Side-chain replacements in a minibinder against Limosilactobacillus dUTPase

Target dUTPase sequence: MLDITKLLQSSISFDRQMTEQKDILLGPEARQINAMTTLDIELGKLYQLSHWNEVWHDQETENLTELTRQFVRVIFWLLLFSAQKQWTHLVVMTPADYEHIKQLPPQSKVADQDKLYLSIKNFLYGAYFEHRQADFKHAWHLLLKLGLVDLKLDDQKIMTSFAEWQAALLKK

Starting minibinder, 81 residues: DDDDEYDFEGESPELLKEILMAQAQVYQYLGTSKENAKKRKENINQMKSALAQLKKKDPEEYEKFMKNLKEDDPELYKELQ

Computed backbone of the complex, before any changes:
């Protein structure tokens, strides 16, 4: 199981350290806009690495290591936004809720995969523009499903890659 | 500013503990800067709502959480009174 509370704590600590080290001058509103914008871009990069939308080409073999590293970036920006918006109650979950997501059936048709991707974006926009907490929670759950079920990413490799990525950035 | 009201009444004591731990992390993240004063107050109000449910559903865990909080973050403890 992903340790969401640990990932959240790490994301908050990392952002605070980077803000201090780099003298970041963004106010609270600008930070929220930047986090959502960056989440949106990183989610697009994740889907690009799946190659699922490339219908006019032969199916390429997915690189699970590269997908894991990109998924780590996506969840970091989502968790950071949740802290900035004070919506962390929407991202924590019980082991039972987590296991329920892992039992969801994978999407195998391109149209359904594309719809999942678009649905995550739609819920993120409902969360940001319309301030709908339920939409944010849905986007989070669909993102977990995309990574853990559809992309078949490993929980422990995600945890390891998350820690390594943050450690590497802090040394720069 | 018209976020949906979140209702903690349906949440288990197990989830409420995780929620409160995450909310306490946000309190520390916001710090004492004047630009975050409004958000810090919002965080406190959310914690009070979650604490009320934990106290109702599992008073022993409520007392344990509050005892640890008084030791770990006295400022937050005082604000939750």
């Amino acid at each position: 199981m992903l340790d969401i509370t640990k990932l959240l704590q790490s994301s908050i600590s990392f952002d605070r350290q980077m803000t201090e080290q780099k003298d970041i001058l963004l106010g609270p509103e600008a930070r929220q806009i930047n986090a959502m914008t960056t989440l949106d871009i990183e989610l697009g990069k994740l889907y690009q690495l799946s190659h699922w939308n490339e219908v006019w080409h032969d199916q390429e073999t997915e690189n699970l290591t590269e997908l894991t590293r990109q998924f780590v970036r996506v969840i970091f920006w989502l968790l950071l936004f949740s802290a900035q918006k004070q919506w962390t109650h929407l991202v924590v979950m019980t082991p039972a809720d987590y296991e329920h997501i892992k039992q969801l059936p994978p999407q195998s048709k391109v149209a359904d995969q594309d719809k999942l991707y678009l649905s995550i974006k739609n819920f993120l926009y409902g969360a940001y523009f319309e301030h709908r907490q339920a939409d944010f929670k849905h986007a989070w759950h669909l993102l977990l499903k995309l990574g853990l079920v559809d992309l078949k990413l490993d929980d422990q490799k995600i945890m390891t890659s998350f820690a390594e990525w943050q450690a590497a950035l802090l040394k720069k | 500013d018209d976020d949906d009201e979140y209702d903690f009444e349906g949440e288990s004591p197990e989830l409420l503990k995780e929620i409160l731990m995450a909310q306490a992390q946000v309190y520390q993240y916001l710090g004492t800067s004047k630009e975050n004063a409004k958000k810090r107050k919002e965080n406190i109000n959310q914690m009070k709502s979650a604490l009320a449910q934990l106290k109702k559903k599992d008073p022993e865990e409520y007392e344990k959480f509050m005892k640890n909080l008084k030791e770990d973050d006295p400022e937050l403890y005082k604000e939750l009174q």

The site is a mostly helical surface of the target. From the binder's opening loop, Tyr6 and Phe8 lie against target His89, and Asp3 forms a salt bridge with target Lys85. On the binder's first helix, Leu15, Glu18 and Ile19 cover the area around target His89 and Val92, while Tyr29 sits among target Ile12, Asp15, Ala83 and Gln84. The second helix reaches target Pro28 through Glu35 and hydrogen bonds to target Gln86 through Glu42, Asn43 and Gln46.

All structures and binding outcomes here are predicted, not measured. Each variant is compared with its parent, the best design up to that point, and its replacements carry forward only if it becomes the new parent.

Per the model, changing Leu30 to Glu and Glu42 to Gln probably impairs recognition of the target. Glu30, on the first helix, gains a hydrogen bond to target Gln86, while position 42 gives one up. Binder Tyr29 also loses its packing against target Asp15, Ala83 and Gln84. Neither replacement can be singled out as the cause.

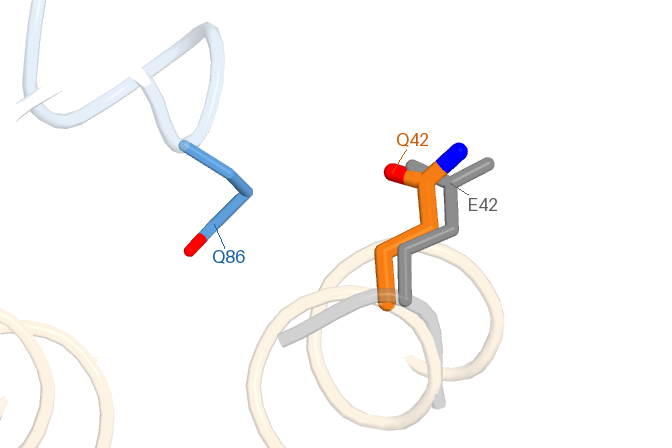
Glu42 to Gln beside target Gln86, with the old side chain gray, the new one orange and target residues blue. Here and below, any dashes link polar atoms that lie close in one sampled model; only those that persist from model to model count as bonds in the text.

With Phe8 to Leu and Val26 to Tyr, the binder is predicted to bind much less readily. In the parent, Phe8 rests on target His89 and Val26 on target Ala83. The variant cannot be placed reliably, so there are no new contacts to read. Tyrosine may simply be too large for the space valine fills.

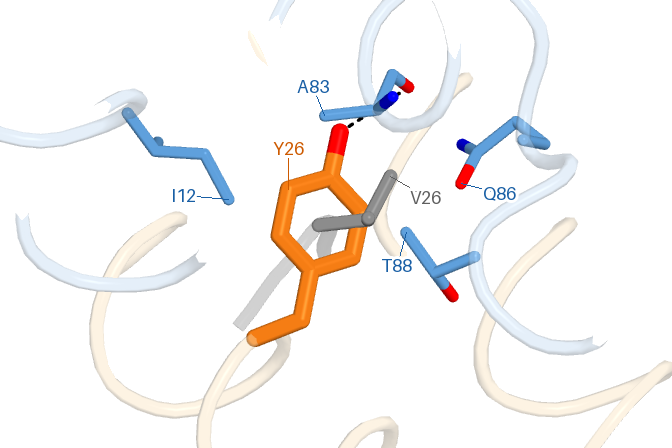
Val26 to Tyr, with target Ile12, Ala83, Gln86 and Thr88.

If Tyr29 were changed to Lys and Glu42 to Thr, binding would probably be compromised. Lys29 lies against target Gln9, giving up the ring's packing and its hydrogen bond to target Asp15. Thr42 touches target Gln86 without bonding to it. A flexible, charged chain seems a poor substitute for a broad ring at position 29.

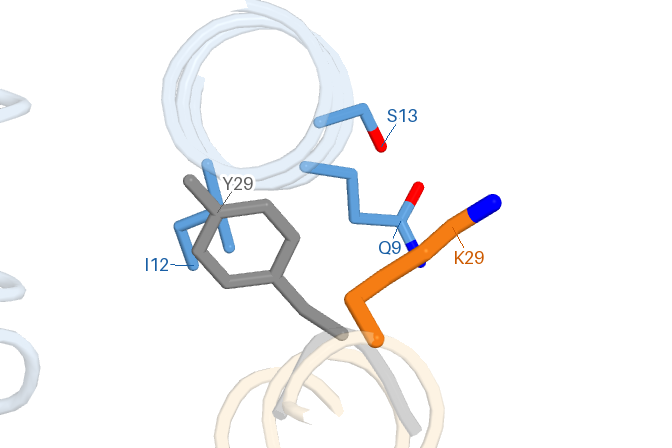
Tyr29 to Lys near target Gln9, Ile12 and Ser13, with the parent overlaid on the variant's pose.

Replacing Tyr29 with His and Leu30 with Asn leaves a much weaker predicted binder. His29 keeps target Ile12 and picks up packing and a backbone hydrogen bond with Arg16, but loses Asp15, Ala83 and Gln84. Asn30 hydrogen bonds to target Gln86. The smaller ring probably cannot span the surface that tyrosine does.

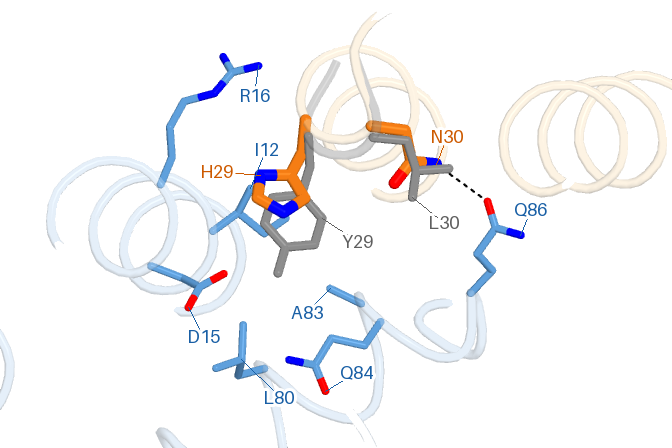
Tyr29 to His and Leu30 to Asn, with target Ile12, Asp15, Arg16, Ala83, Gln84 and Gln86.

If Tyr29 is changed to Arg and Lys39 to Gly, binding is likely to be far poorer. Arg29 lies along target Gln9 and Ile12 and, despite its charge, makes no salt bridge with target Asp15. Position 39 has little contact either way, but glycine may loosen the second helix, where Glu42 and Asn43 lose their hydrogen bonds to target Gln86.

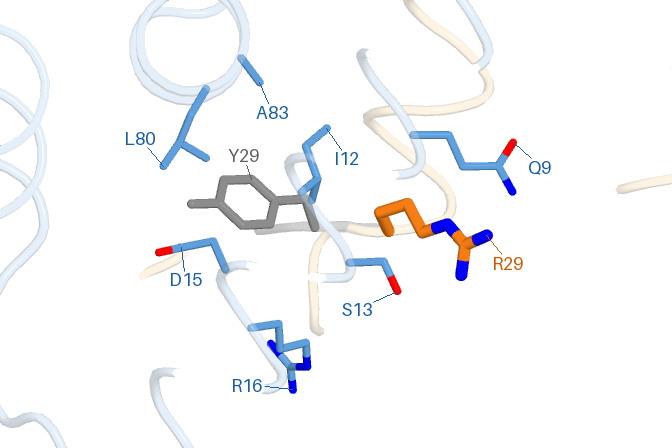
Tyr29 to Arg, with target Gln9, Ile12, Asp15 and Arg16.

According to the model, Tyr6 to Glu with Glu18 to Val probably impairs recognition severely. Glu6 keeps target His89 but loses the ring's contacts with Leu90 and Gln133, and binder Asp3 and Asp4 lose their polar links to the target. Val18 touches target Thr5 and Val92 but cannot make glutamate's hydrogen bond to Thr5. Either loss could matter.

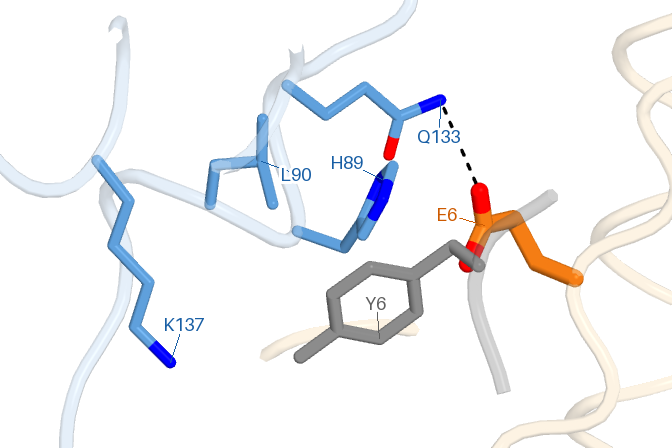
Tyr6 to Glu, with target His89, Leu90, Gln133 and Lys137.

Carrying Asn43 to Leu and Gln46 to Asn, the binder is expected to bind far less readily. Both second-helix positions lose their hydrogen bonds with target Gln86. Asparagine is a methylene shorter than glutamine and plausibly cannot reach the target backbone from position 46. New contacts between binder Asp3 and target Trp87 evidently do not compensate.

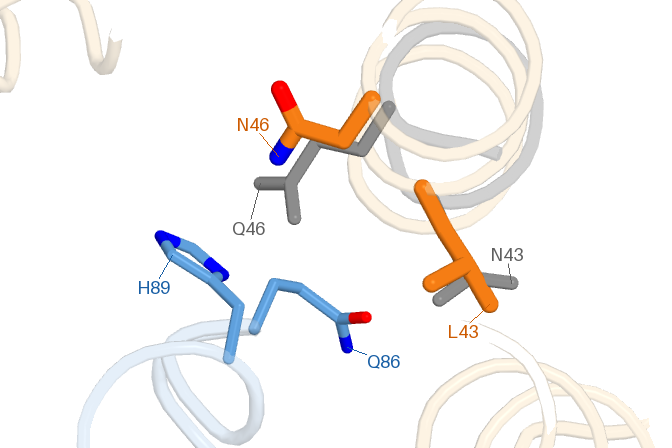
Asn43 to Leu and Gln46 to Asn, with target Gln86 and His89.

Were Asp2 changed to Ser and Tyr6 to Phe, binding would probably suffer. Position 2 only grazes the target in either form. Phe6 stays on target His89 but loses Leu90 and Gln133, and the salt bridge from binder Asp3 disappears. This suggests that the tyrosine hydroxyl helps seat the ring, although the pairing leaves that uncertain.

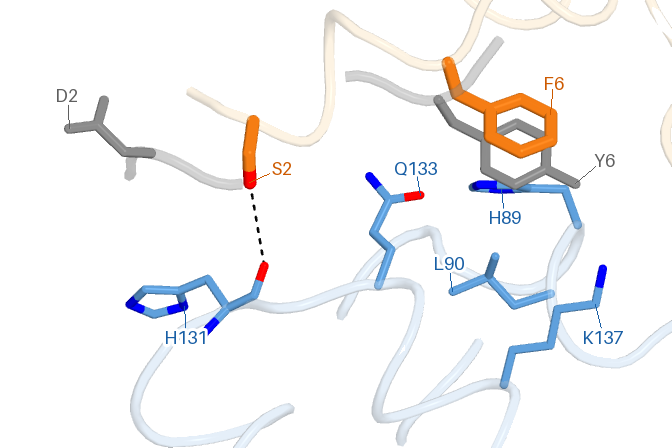
Tyr6 to Phe and Asp2 to Ser, with target His89, Leu90, His131 and Gln133.

Ala22 to Phe with Glu35 to Val makes for a much weaker binder in the prediction. Ala22, on the first helix, only brushes target Leu8, Thr88 and Val92, whereas phenylalanine presses on these and on Thr5, Gln9 and Ile12. Val35 keeps target Pro28. Binder Gln25 and Tyr29 both lose packing, so the added ring may wedge the helix away from the target.

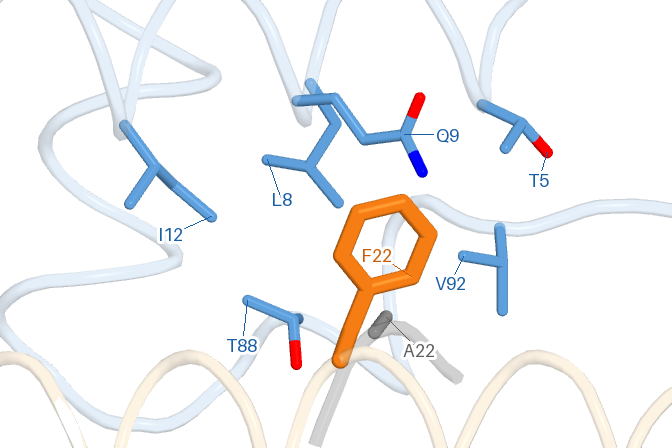
Ala22 to Phe among target Thr5, Leu8, Gln9, Ile12, Thr88 and Val92.

If Gln23 is changed to Asn and Glu35 to Met, binding is likely to be comparable. Position 23 remains at the fringe of target Thr88, and methionine rests on target Pro28 as glutamate does. Binder Tyr29 sheds some packing here too, so that loss alone does not always signal a poorer design. The parent stays.

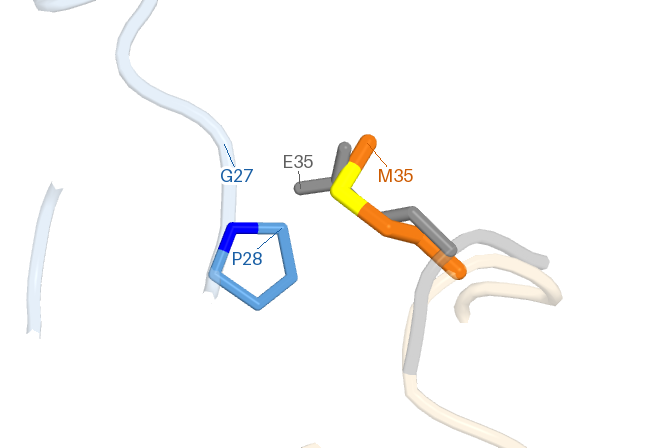
Glu35 to Met, with target Gly27 and Pro28.

Per the model, Gln25 to Asp with Lys39 to Leu probably enhances recognition of the target. Asp25 keeps the contact with target Gln9. Leu39 settles against target Pro28, which lysine only skims, and a nonpolar side chain plausibly suits the proline ring better. Binder Ile19 gains target Val92, while the Asp3 salt bridge and Glu42 hydrogen bond are lost. The credit cannot be divided, and both replacements pass into the new parent.

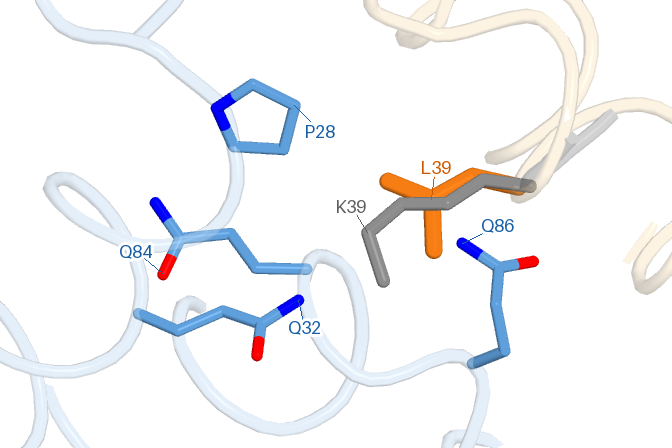
Lys39 to Leu, with target Pro28, Gln32, Gln84 and Gln86.

With Gln23 to Lys and Asn36 to Tyr, the binder is predicted to bind more readily than that parent. Both old side chains hardly reach the target. Lys23 now lies against target His89 and hydrogen bonds to it. Tyr36 covers target Pro28, in place of Leu39, and hydrogen bonds to target Arg31. Binder Tyr29 adds hydrogen bonds with target Arg16 and Gln84. Each new residue combines packing with a polar tip, which may explain the gain. This variant becomes the parent.

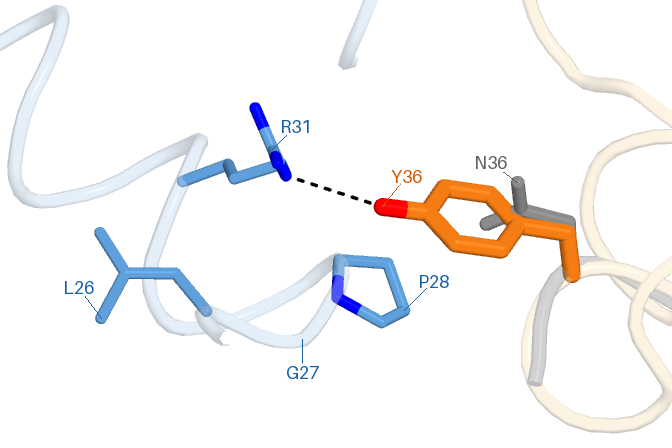
Asn36 to Tyr, with target Leu26, Gly27, Pro28 and Arg31.

If Phe8 were changed to Tyr and Ala22 to Gly, binding would probably be compromised. Tyr8 still rests on target His89, and Gly22, like alanine, makes only marginal contact. Binder Glu14 slips off target Thr94, but the contacts offer no clear explanation. Glycine's low helix propensity is one possibility.

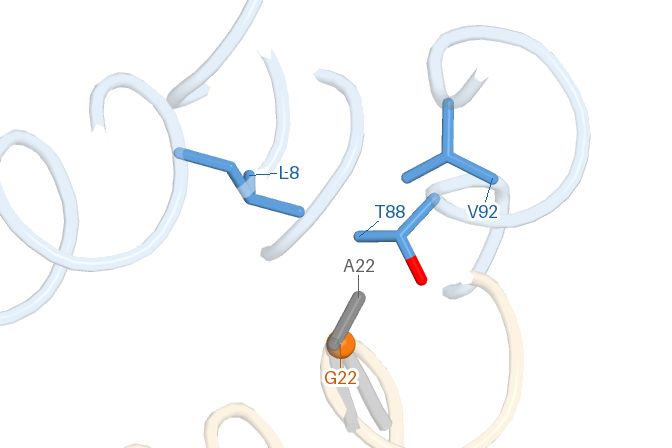
Ala22 to Gly, with target Leu8, Thr88 and Val92.

Leu15 to Met with Glu42 to Leu leaves a binder predicted to be about equally good. Methionine covers target Val92, Met93 and Thr94 just as leucine does, and Leu42 lies on target Gln86 like the parent's glutamate. Position 42 apparently does not need its charge. Neither replacement is kept.

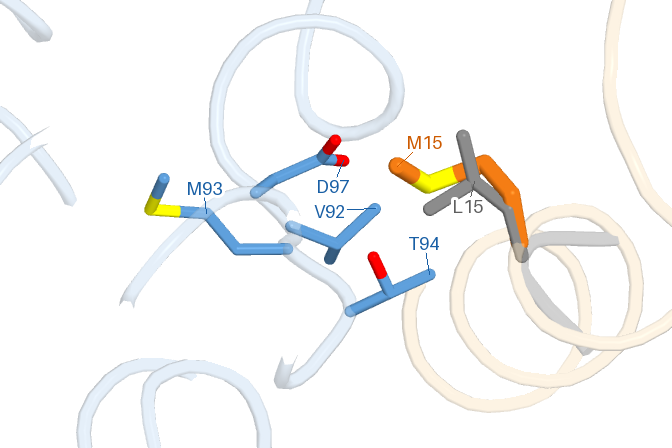
Leu15 to Met, with target Val92, Met93, Thr94 and Asp97.

If Leu15 is changed to Trp and Ala22 to Arg, binding is likely to be much poorer. Both positions face the neighborhood of target Val92 in the parent, and the variant has no dependable bound arrangement. Crowding by the larger side chains is a reasonable guess, in line with the earlier phenylalanine at position 22.

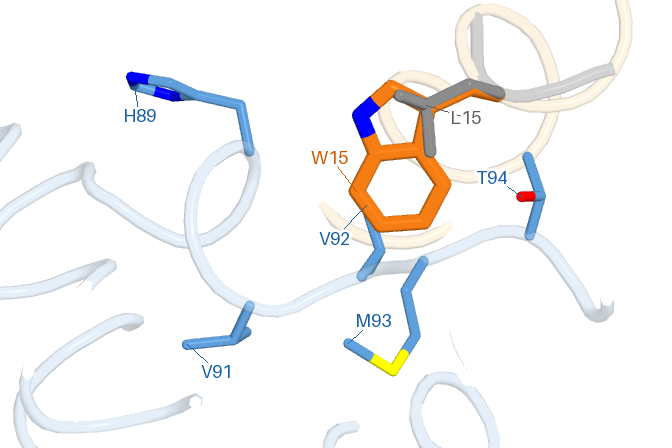
Leu15 to Trp near target His89, Val92, Met93 and Thr94, with the variant overlaid on the parent's pose.

In the model, Phe8 to Leu with Ser12 to Asp probably impairs recognition. Neither loop position holds a lasting contact afterward: position 8 loses target His89, and position 12 loses its light touch on target Thr94. Binder Tyr6, Glu14 and Glu18 also lose packing. A flat aromatic face may suit the histidine better than a branched chain does.

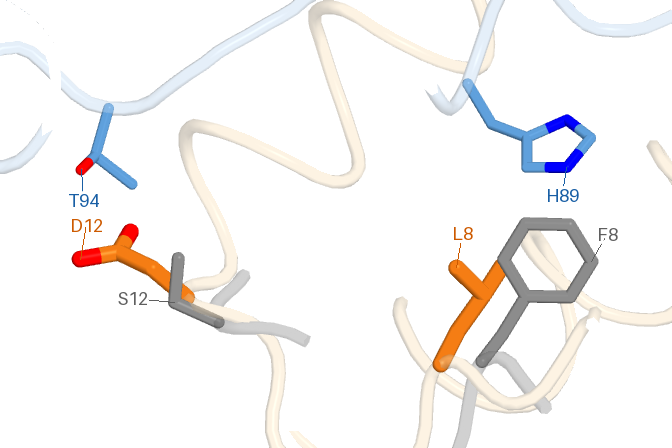
Phe8 to Leu and Ser12 to Asp, with target His89 and Thr94.

Given Ile19 to Thr and Lys23 to Arg, the binder is expected to bind far less readily. Both positions leave target His89 as the binder adopts a different pose. Thr19 hydrogen bonds to target Asn122, while Arg23 meets target Phe123 and pairs with Asp135, close to the like-charged Arg132. Losing isoleucine's nonpolar contact with target His89 and Val92 may help unseat the original arrangement.

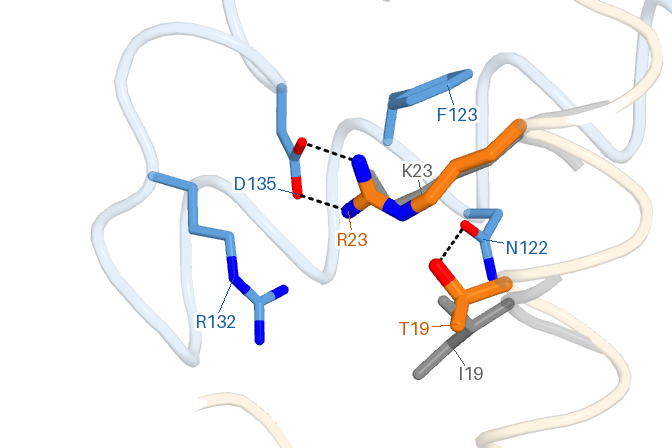
Lys23 to Arg and Ile19 to Thr near target Asn122, Phe123, Arg132 and Asp135, with the parent overlaid on the variant's pose.

The best design overall carries Gln23 to Lys, Gln25 to Asp, Asn36 to Tyr and Lys39 to Leu. It is predicted to bind far better than the starting design, and its interface is modelled with confidence.

Final sequence: DDDDEYDFEGESPELLKEILMAKADVYQYLGTSKEYAKLRKENINQMKSALAQLKKKDPEEYEKFMKNLKEDDPELYKELQ

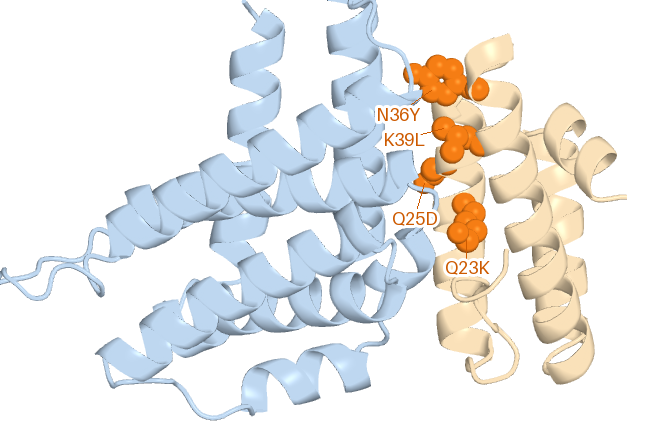
The final complex, with the target pale blue, the binder pale orange and side chains that differ from the start as orange spheres.

The predictions favor a binder that surrounds target His89, with Tyr6 and Phe8 from the loop and Ile19 and Lys23 from the first helix. Next to these, they favor leucine or methionine at 15 over target Val92 to Thr94, and Glu18 hydrogen bonded to target Thr5. Tyrosine is preferred where packing and hydrogen bonding are both available: at 29, against target Ile12, Asp15 and Gln84, and at 36, against target Pro28 and Arg31. Target Gln86 is met by packing from Leu39 and Glu42 and by a hydrogen bond from Gln46 to its backbone. Binder positions 35 and 42 appear to tolerate methionine and leucine, respectively.

The predictions disfavor bulky side chains at binder positions 15, 22 and 26, glycine at helical positions 22 and 39, loss of the rings at 6 and 8, lysine, histidine or arginine at 29, a polar residue at 19 and a shorter side chain at 46. Because every variant carries a pair of replacements, these preferences for single positions remain inferences.